Redesigning a nanobody against an antibiotic biosynthesis monooxygenase

The target is an antibiotic biosynthesis monooxygenase from Planctomycetaceae, or possibly one domain of it.

Target sequence: MIYVNVLLTVREAADVPEIRQLLQKQGELSRAEPGCLRFEVYQSKNDSKVFILNEHWESQTALDAHRLAEAYTTIYVPRVLPRVDRVPHPSGLVQ

Starting nanobody: QVQLQESGGGSVQPGGSLTLSCAASGYTFSDYIMGWFRQAPGKENEGVAAISSDGVTTTYADSVKGRFTISRDNAKDTVYLRMNSLKPEDTAIYYCASFPYWDTKEGSGYYWGQGTQVTVSS

All structures and binding outcomes described here are computed predictions, not measurements.

The first candidate makes the replacement A50F in the nanobody's CDR2, with residues numbered sequentially along each chain. Ala50 only grazes the target's Leu68 and Thr73. Predicted affinity stays about level. Phe50 rests against Thr73, but the nanobody's Asn45 loses touch with target Pro78, so gain and loss may cancel. The starting design remains the incumbent.

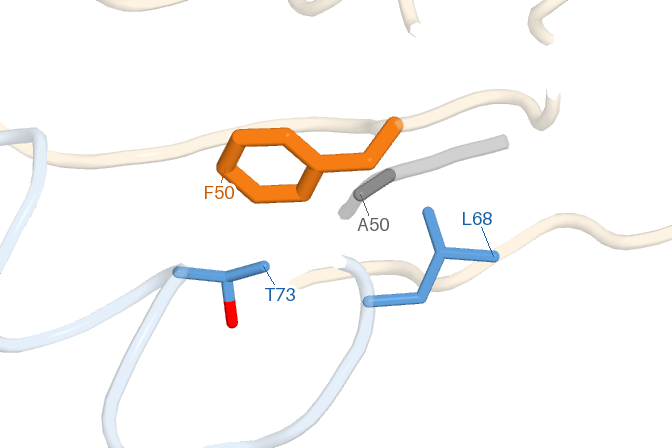
A50F near target Leu68 and Thr73, with the old side chain in gray, the new one in orange and target residues in blue. The close-ups each come from a single predicted structure, whose polar contacts are dashed; the discussion ignores those that don't recur across predictions.

Next, A50Y is paired with T57Y, also in CDR2. Ala50 makes little contact, while Thr57 lies against target Leu68. The pair ranks worse and is dropped. Neither tyrosine can be placed reliably, so the contacts offer no explanation.

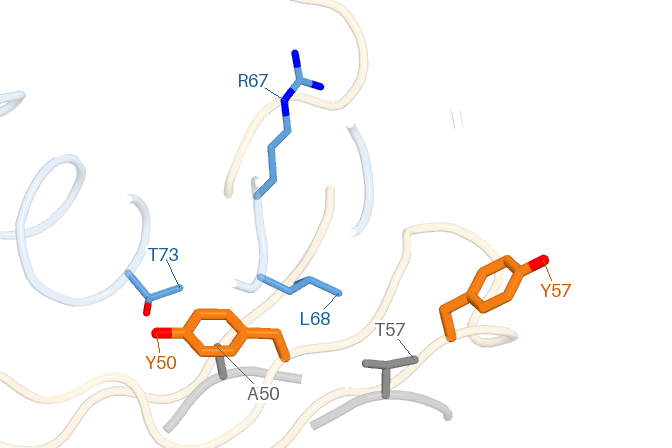
A50Y and T57Y with target Arg67, Leu68 and Thr73.

In CDR3, W102R replaces a tryptophan that merely brushes target Arg67. Predicted affinity rises. Arg102 leans on the target's Gln60 and forms a salt bridge with its Asp64. A long, positive side chain probably suits this acidic spot on a helix better than a mostly idle ring does. This candidate becomes the incumbent.

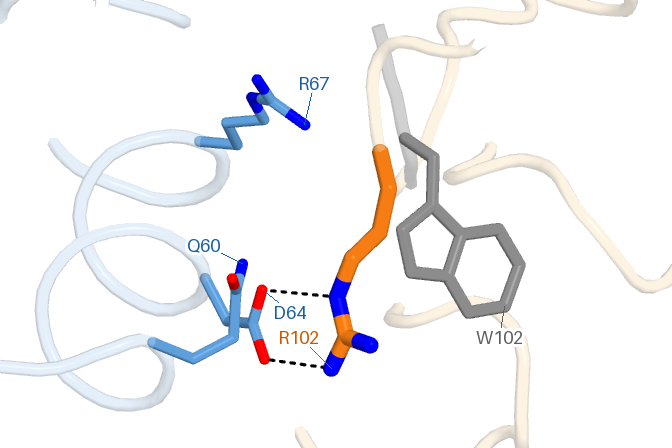
W102R with target Gln60, Asp64 and Arg67.

A50G and S108P alter two lightly engaged positions: Ala50, near target Leu68 and Thr73, and Ser108 of CDR3, near target Arg86 and Pro88. The candidate comes out behind in the prediction and is set aside. Gly50 only skims Leu68 and Pro108 has no lasting contact, although the nanobody's Ile33 and Asp103 now reach target Leu68 and Pro90, respectively. Glycine loosens a backbone and proline constrains it, so either might disturb the binding shape.

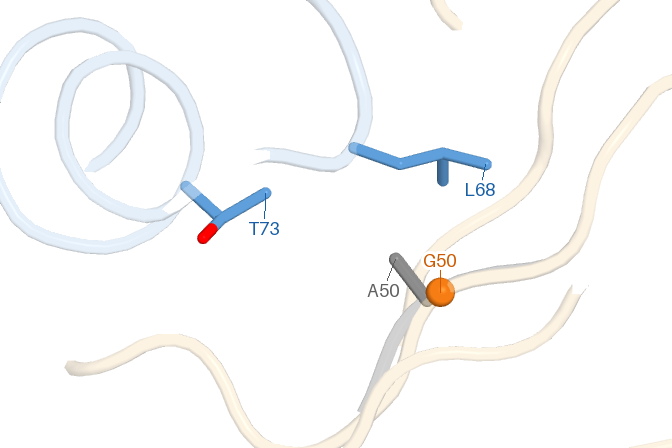
A50G with target Leu68 and Thr73.

Another candidate combines T57Y with Y110W. Thr57 sits against target Leu68, while Tyr110 in CDR3 hydrogen-bonds to target Tyr72 and nestles against that residue, Leu81 and Arg86. Predicted affinity falls sharply, and the incumbent stands. The positions of both new rings are too uncertain to interpret. T57Y has now appeared in two losing pairs, which casts suspicion on it without isolating it.

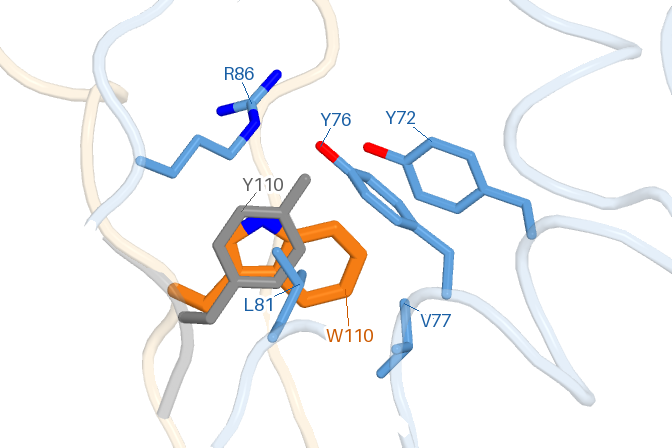
Y110W with target Tyr72, Tyr76, Val77, Leu81 and Arg86.

F99W and S108W put two tryptophans into CDR3. Phe99 lies against target Tyr72 and Val77, whereas Ser108 hardly reaches target Arg86 and Pro88. Together they are predicted to boost binding greatly. Trp99 keeps the old packing and adds a hydrogen bond to the backbone of target Arg67, which a phenylalanine ring cannot offer. Trp108 covers Pro88 and hydrogen-bonds to the backbone of Arg86, and the nanobody's Ile33 gains contact with target Leu68. Tryptophan's broad surface and NH donor plausibly suit both sites, though the credit cannot be divided. Both replacements carry forward.

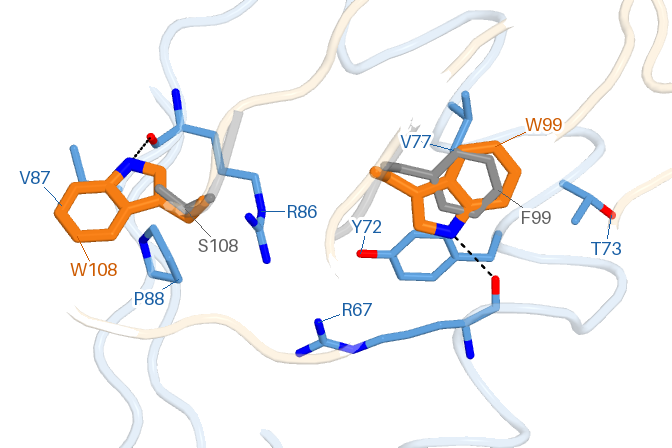
F99W and S108W with target Arg67, Tyr72, Val77, Arg86 and Pro88.

R102L and D103L exchange two CDR3 charges for leucines. Arg102 meets target Gln60 and Asp64, while Asp103 forms salt bridges with target Arg67 and Arg86 and touches Pro88. This candidate ranks far lower and is discarded. Leu102 scarcely reaches Gln60. Leu103 finds nonpolar company in target Val4, Pro88 and Pro90, but the nanobody's Trp108 loses its hydrogen bond and its Trp112 leaves target Pro82. The new packing apparently cannot make up for the missing salt bridges.

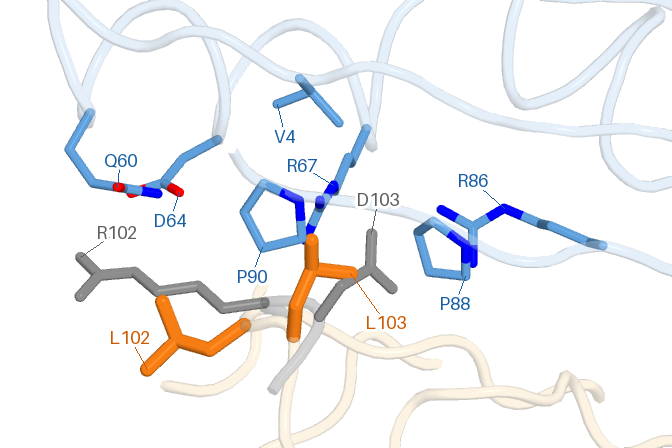
R102L and D103L with target Val4, Gln60, Asp64, Arg67, Arg86, Pro88 and Pro90.

In the same loop, Y101S comes with R102W. Tyr101 lies against target Asp64 and hydrogen-bonds to it, while its backbone bonds to target Arg67; Arg102 also pairs with Asp64. The combination is predicted to diminish binding and is not kept. Ser101 preserves only the backbone bond, and Trp102 just grazes Arg67. The nanobody also loses Trp108's hydrogen bond and Tyr110's packing against target Tyr72. Undoing the earlier gain at position 102 likely explains at least part of the decline.

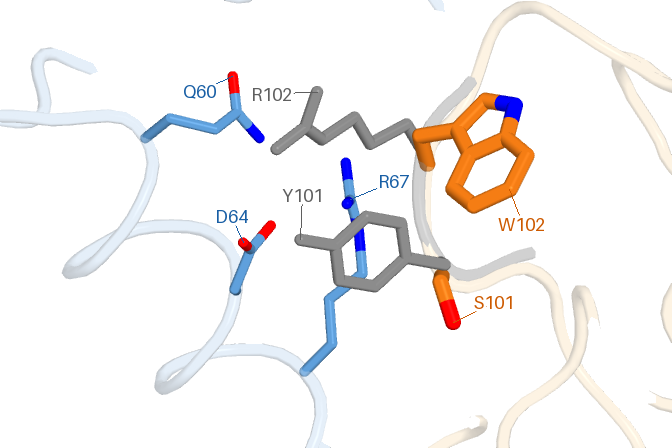
Y101S and R102W with target Gln60, Asp64 and Arg67.

Back in CDR2, A50S adds a hydroxyl to the alanine that skims target Leu68 and Thr73. The ranking is essentially unchanged, and the incumbent stays. Ser50 touches the same residues just as lightly, suggesting that the hydroxyl finds no useful partner.

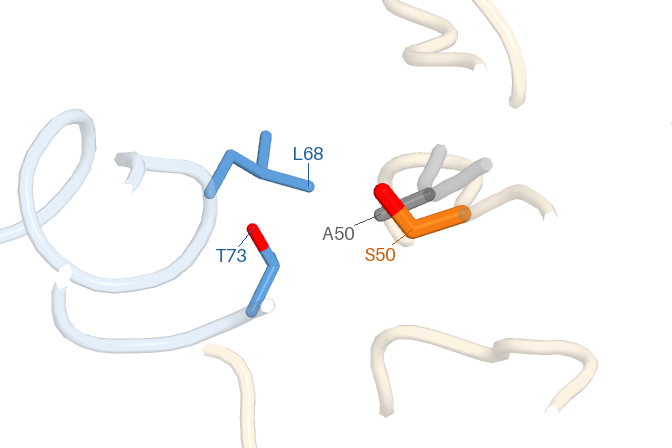
A50S with target Leu68 and Thr73.

R102Y and W108S replace the CDR3 arginine that meets target Gln60 and Asp64 and the tryptophan that meets target Arg86 and Pro88. Predicted affinity falls, so neither is adopted. Tyr102 makes only glancing contact with target Gln60 and Arg67. Ser108 still touches Pro88 but lacks the hydrogen bond to Arg86. Losing that bond, the salt bridge or both could account for the result.

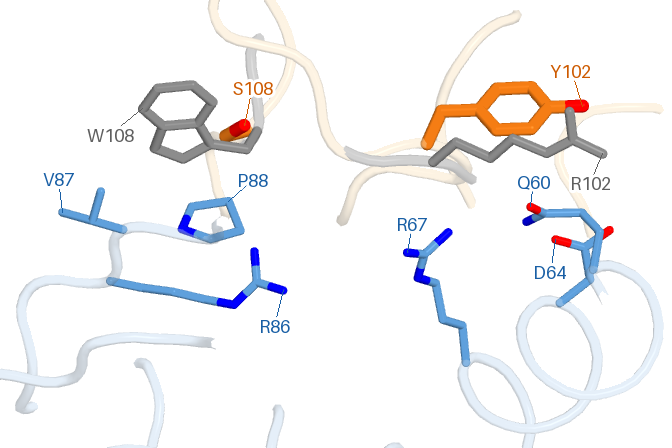
R102Y and W108S with target Gln60, Asp64, Arg67, Arg86 and Pro88.

A50L and S52Q enlarge two small CDR2 residues. Both brush target Leu68, and Ala50 also brushes Thr73. The candidate comes out far behind in the prediction and is rejected. Leu50 now presses on Thr73 and Gln52 on Leu68, so the contacts do not explain the drop. Closer contact need not mean a better fit.

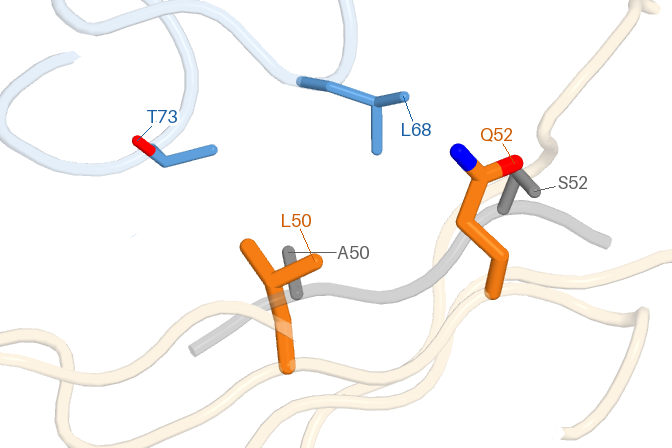
A50L and S52Q with target Leu68 and Thr73.

Y101T and G107H both fall in CDR3, where Tyr101 engages target Asp64 and Arg67 and Gly107 has no regular contact with the target. This pair ranks higher and becomes the incumbent. Yet Thr101 only grazes Asp64 and Arg67, His107 finds no steady partner, and the nanobody's Trp108 loses its bond to the backbone of target Arg86. The contacts give no reason for the gain; a change in the loop's preferred shape is one possibility.

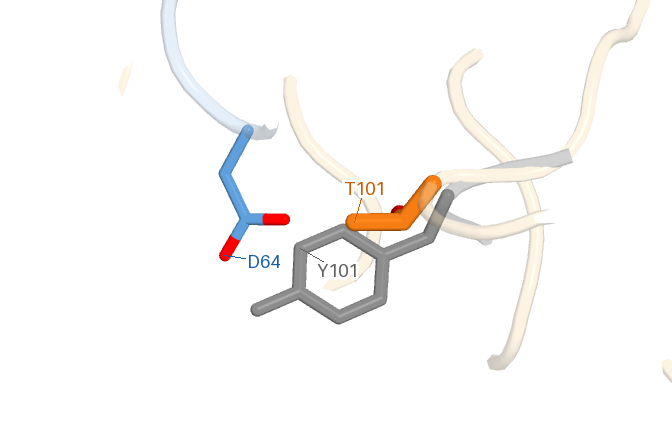
Y101T with target Asp64.

T57I makes the CDR2 residue lying against target Leu68 more hydrophobic. Predicted affinity holds roughly steady, and threonine is retained. Ile57 meets the same leucine, while the nanobody's Trp108 gains packing with target Arg86 and Val87 and its Asn45 loses a hydrogen bond to the backbone of target Pro78. Either compact, branched side chain seems adequate here.

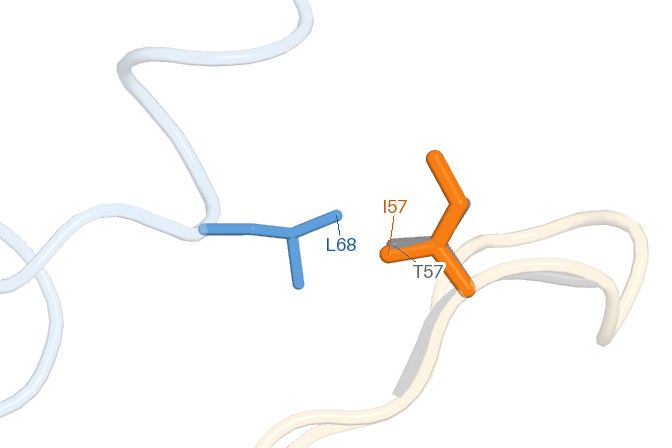
T57I with target Leu68.

The next candidate joins D31L in CDR1 to K105P and Y110L in CDR3. Asp31 and Lys105 have no persistent contact with the target, and Tyr110 by now rests only on target Leu81. The trio comes out ahead in the prediction, and all three are kept. Leu110 maintains the contact with Leu81, while Leu31 and Pro105 remain unengaged. Leucine may suffice for that nonpolar spot and proline may steady the loop, but the contacts single out no cause.

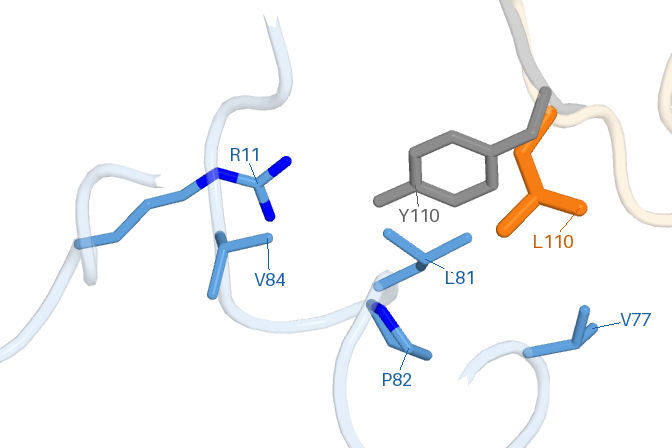
Y110L with target Val77, Leu81, Pro82 and Val84.

W99K replaces the CDR3 tryptophan that lies across target Tyr72, Thr73 and Val77 and bonds to the backbone of Arg67. Predicted affinity falls steeply, leaving the incumbent in place. Lys99 touches and hydrogen-bonds to Tyr72 but gives up the rest, and it brings a positive charge close to target Arg67 and Arg86. Elsewhere, some packing gives way to hydrogen bonds. Lost nonpolar contact and charge repulsion are the likely causes.

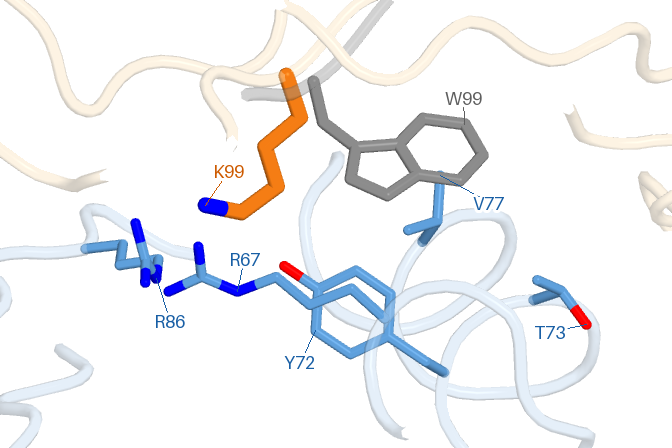
W99K with target Arg67, Tyr72, Thr73, Val77 and Arg86.

S52M and R102E change the CDR2 serine at the edge of target Leu68 and the CDR3 arginine paired with target Asp64. The candidate ranks lower and is not carried forward. Met52 settles on Leu68, but Glu102 only brushes target Gln60 and Arg67, and neighboring CDR3 contacts shift. Glutamate cannot form a salt bridge with aspartate, which probably hurts, though methionine may share the blame.

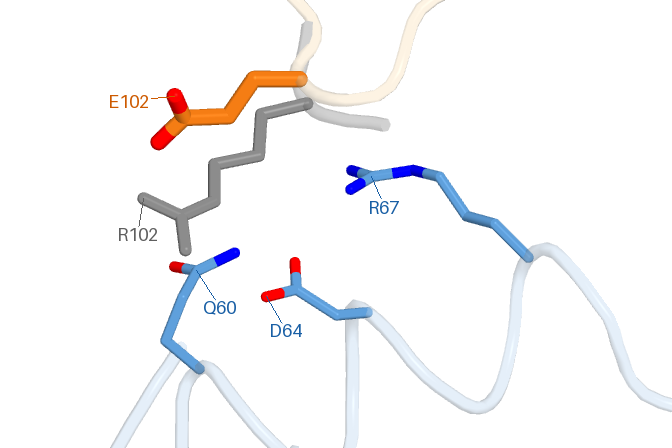
R102E with target Gln60, Asp64 and Arg67.

The best design overall carries D31L, F99W, Y101T, W102R, K105P, G107H, S108W and Y110L. It ranks far higher than the starting nanobody, and its interface is predicted with confidence.

Final sequence: QVQLQESGGGSVQPGGSLTLSCAASGYTFSLYIMGWFRQAPGKENEGVAAISSDGVTTTYADSVKGRFTISRDNAKDTVYLRMNSLKPEDTAIYYCASWPTRDTPEHWGLYWGQGTQVTVSS

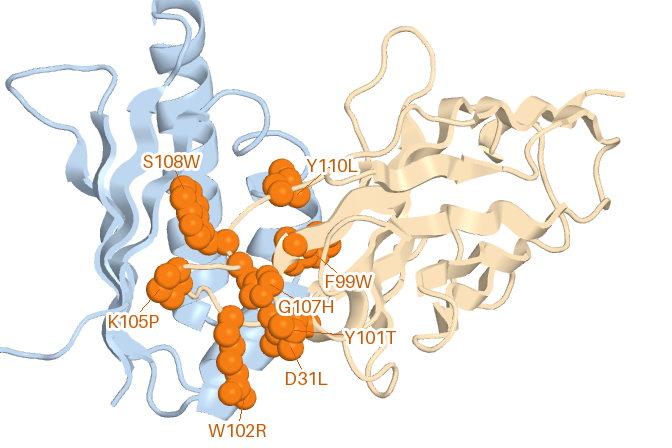
The whole final complex, with the target in pale blue, the nanobody in pale orange and side chains that differ from the start as orange spheres.

Against this target, the predictions favor a CDR3 that combines matched charges with broad aromatic surfaces. They prefer arginine at 102, facing target Asp64, and appear to prefer aspartate at 103, facing target Arg67 and Arg86, although 103 is never changed alone. Tryptophans at 99 and 108 are favored together, one over target Tyr72, Thr73 and Val77 and the other along the strand from Arg86 to Pro88. Thr101 and Leu110 are compatible with a better ranking, but each arrives alongside replacements that make no steady contact.

Around this core, the nanobody's Ile33, Thr57 and Thr59 meet target Leu68, with isoleucine serving about as well at 57. Its framework residues Phe37, Glu44, Asn45 and Trp112, all left unvaried, hold the target loop from Val77 to Pro82. Position 50 tolerates alanine, serine or phenylalanine with no clear preference. The predictions argue against lysine at 99 and against giving up the CDR3 salt bridges. On the weaker evidence of paired replacements, they also discourage tyrosine at 57 and longer side chains at 52.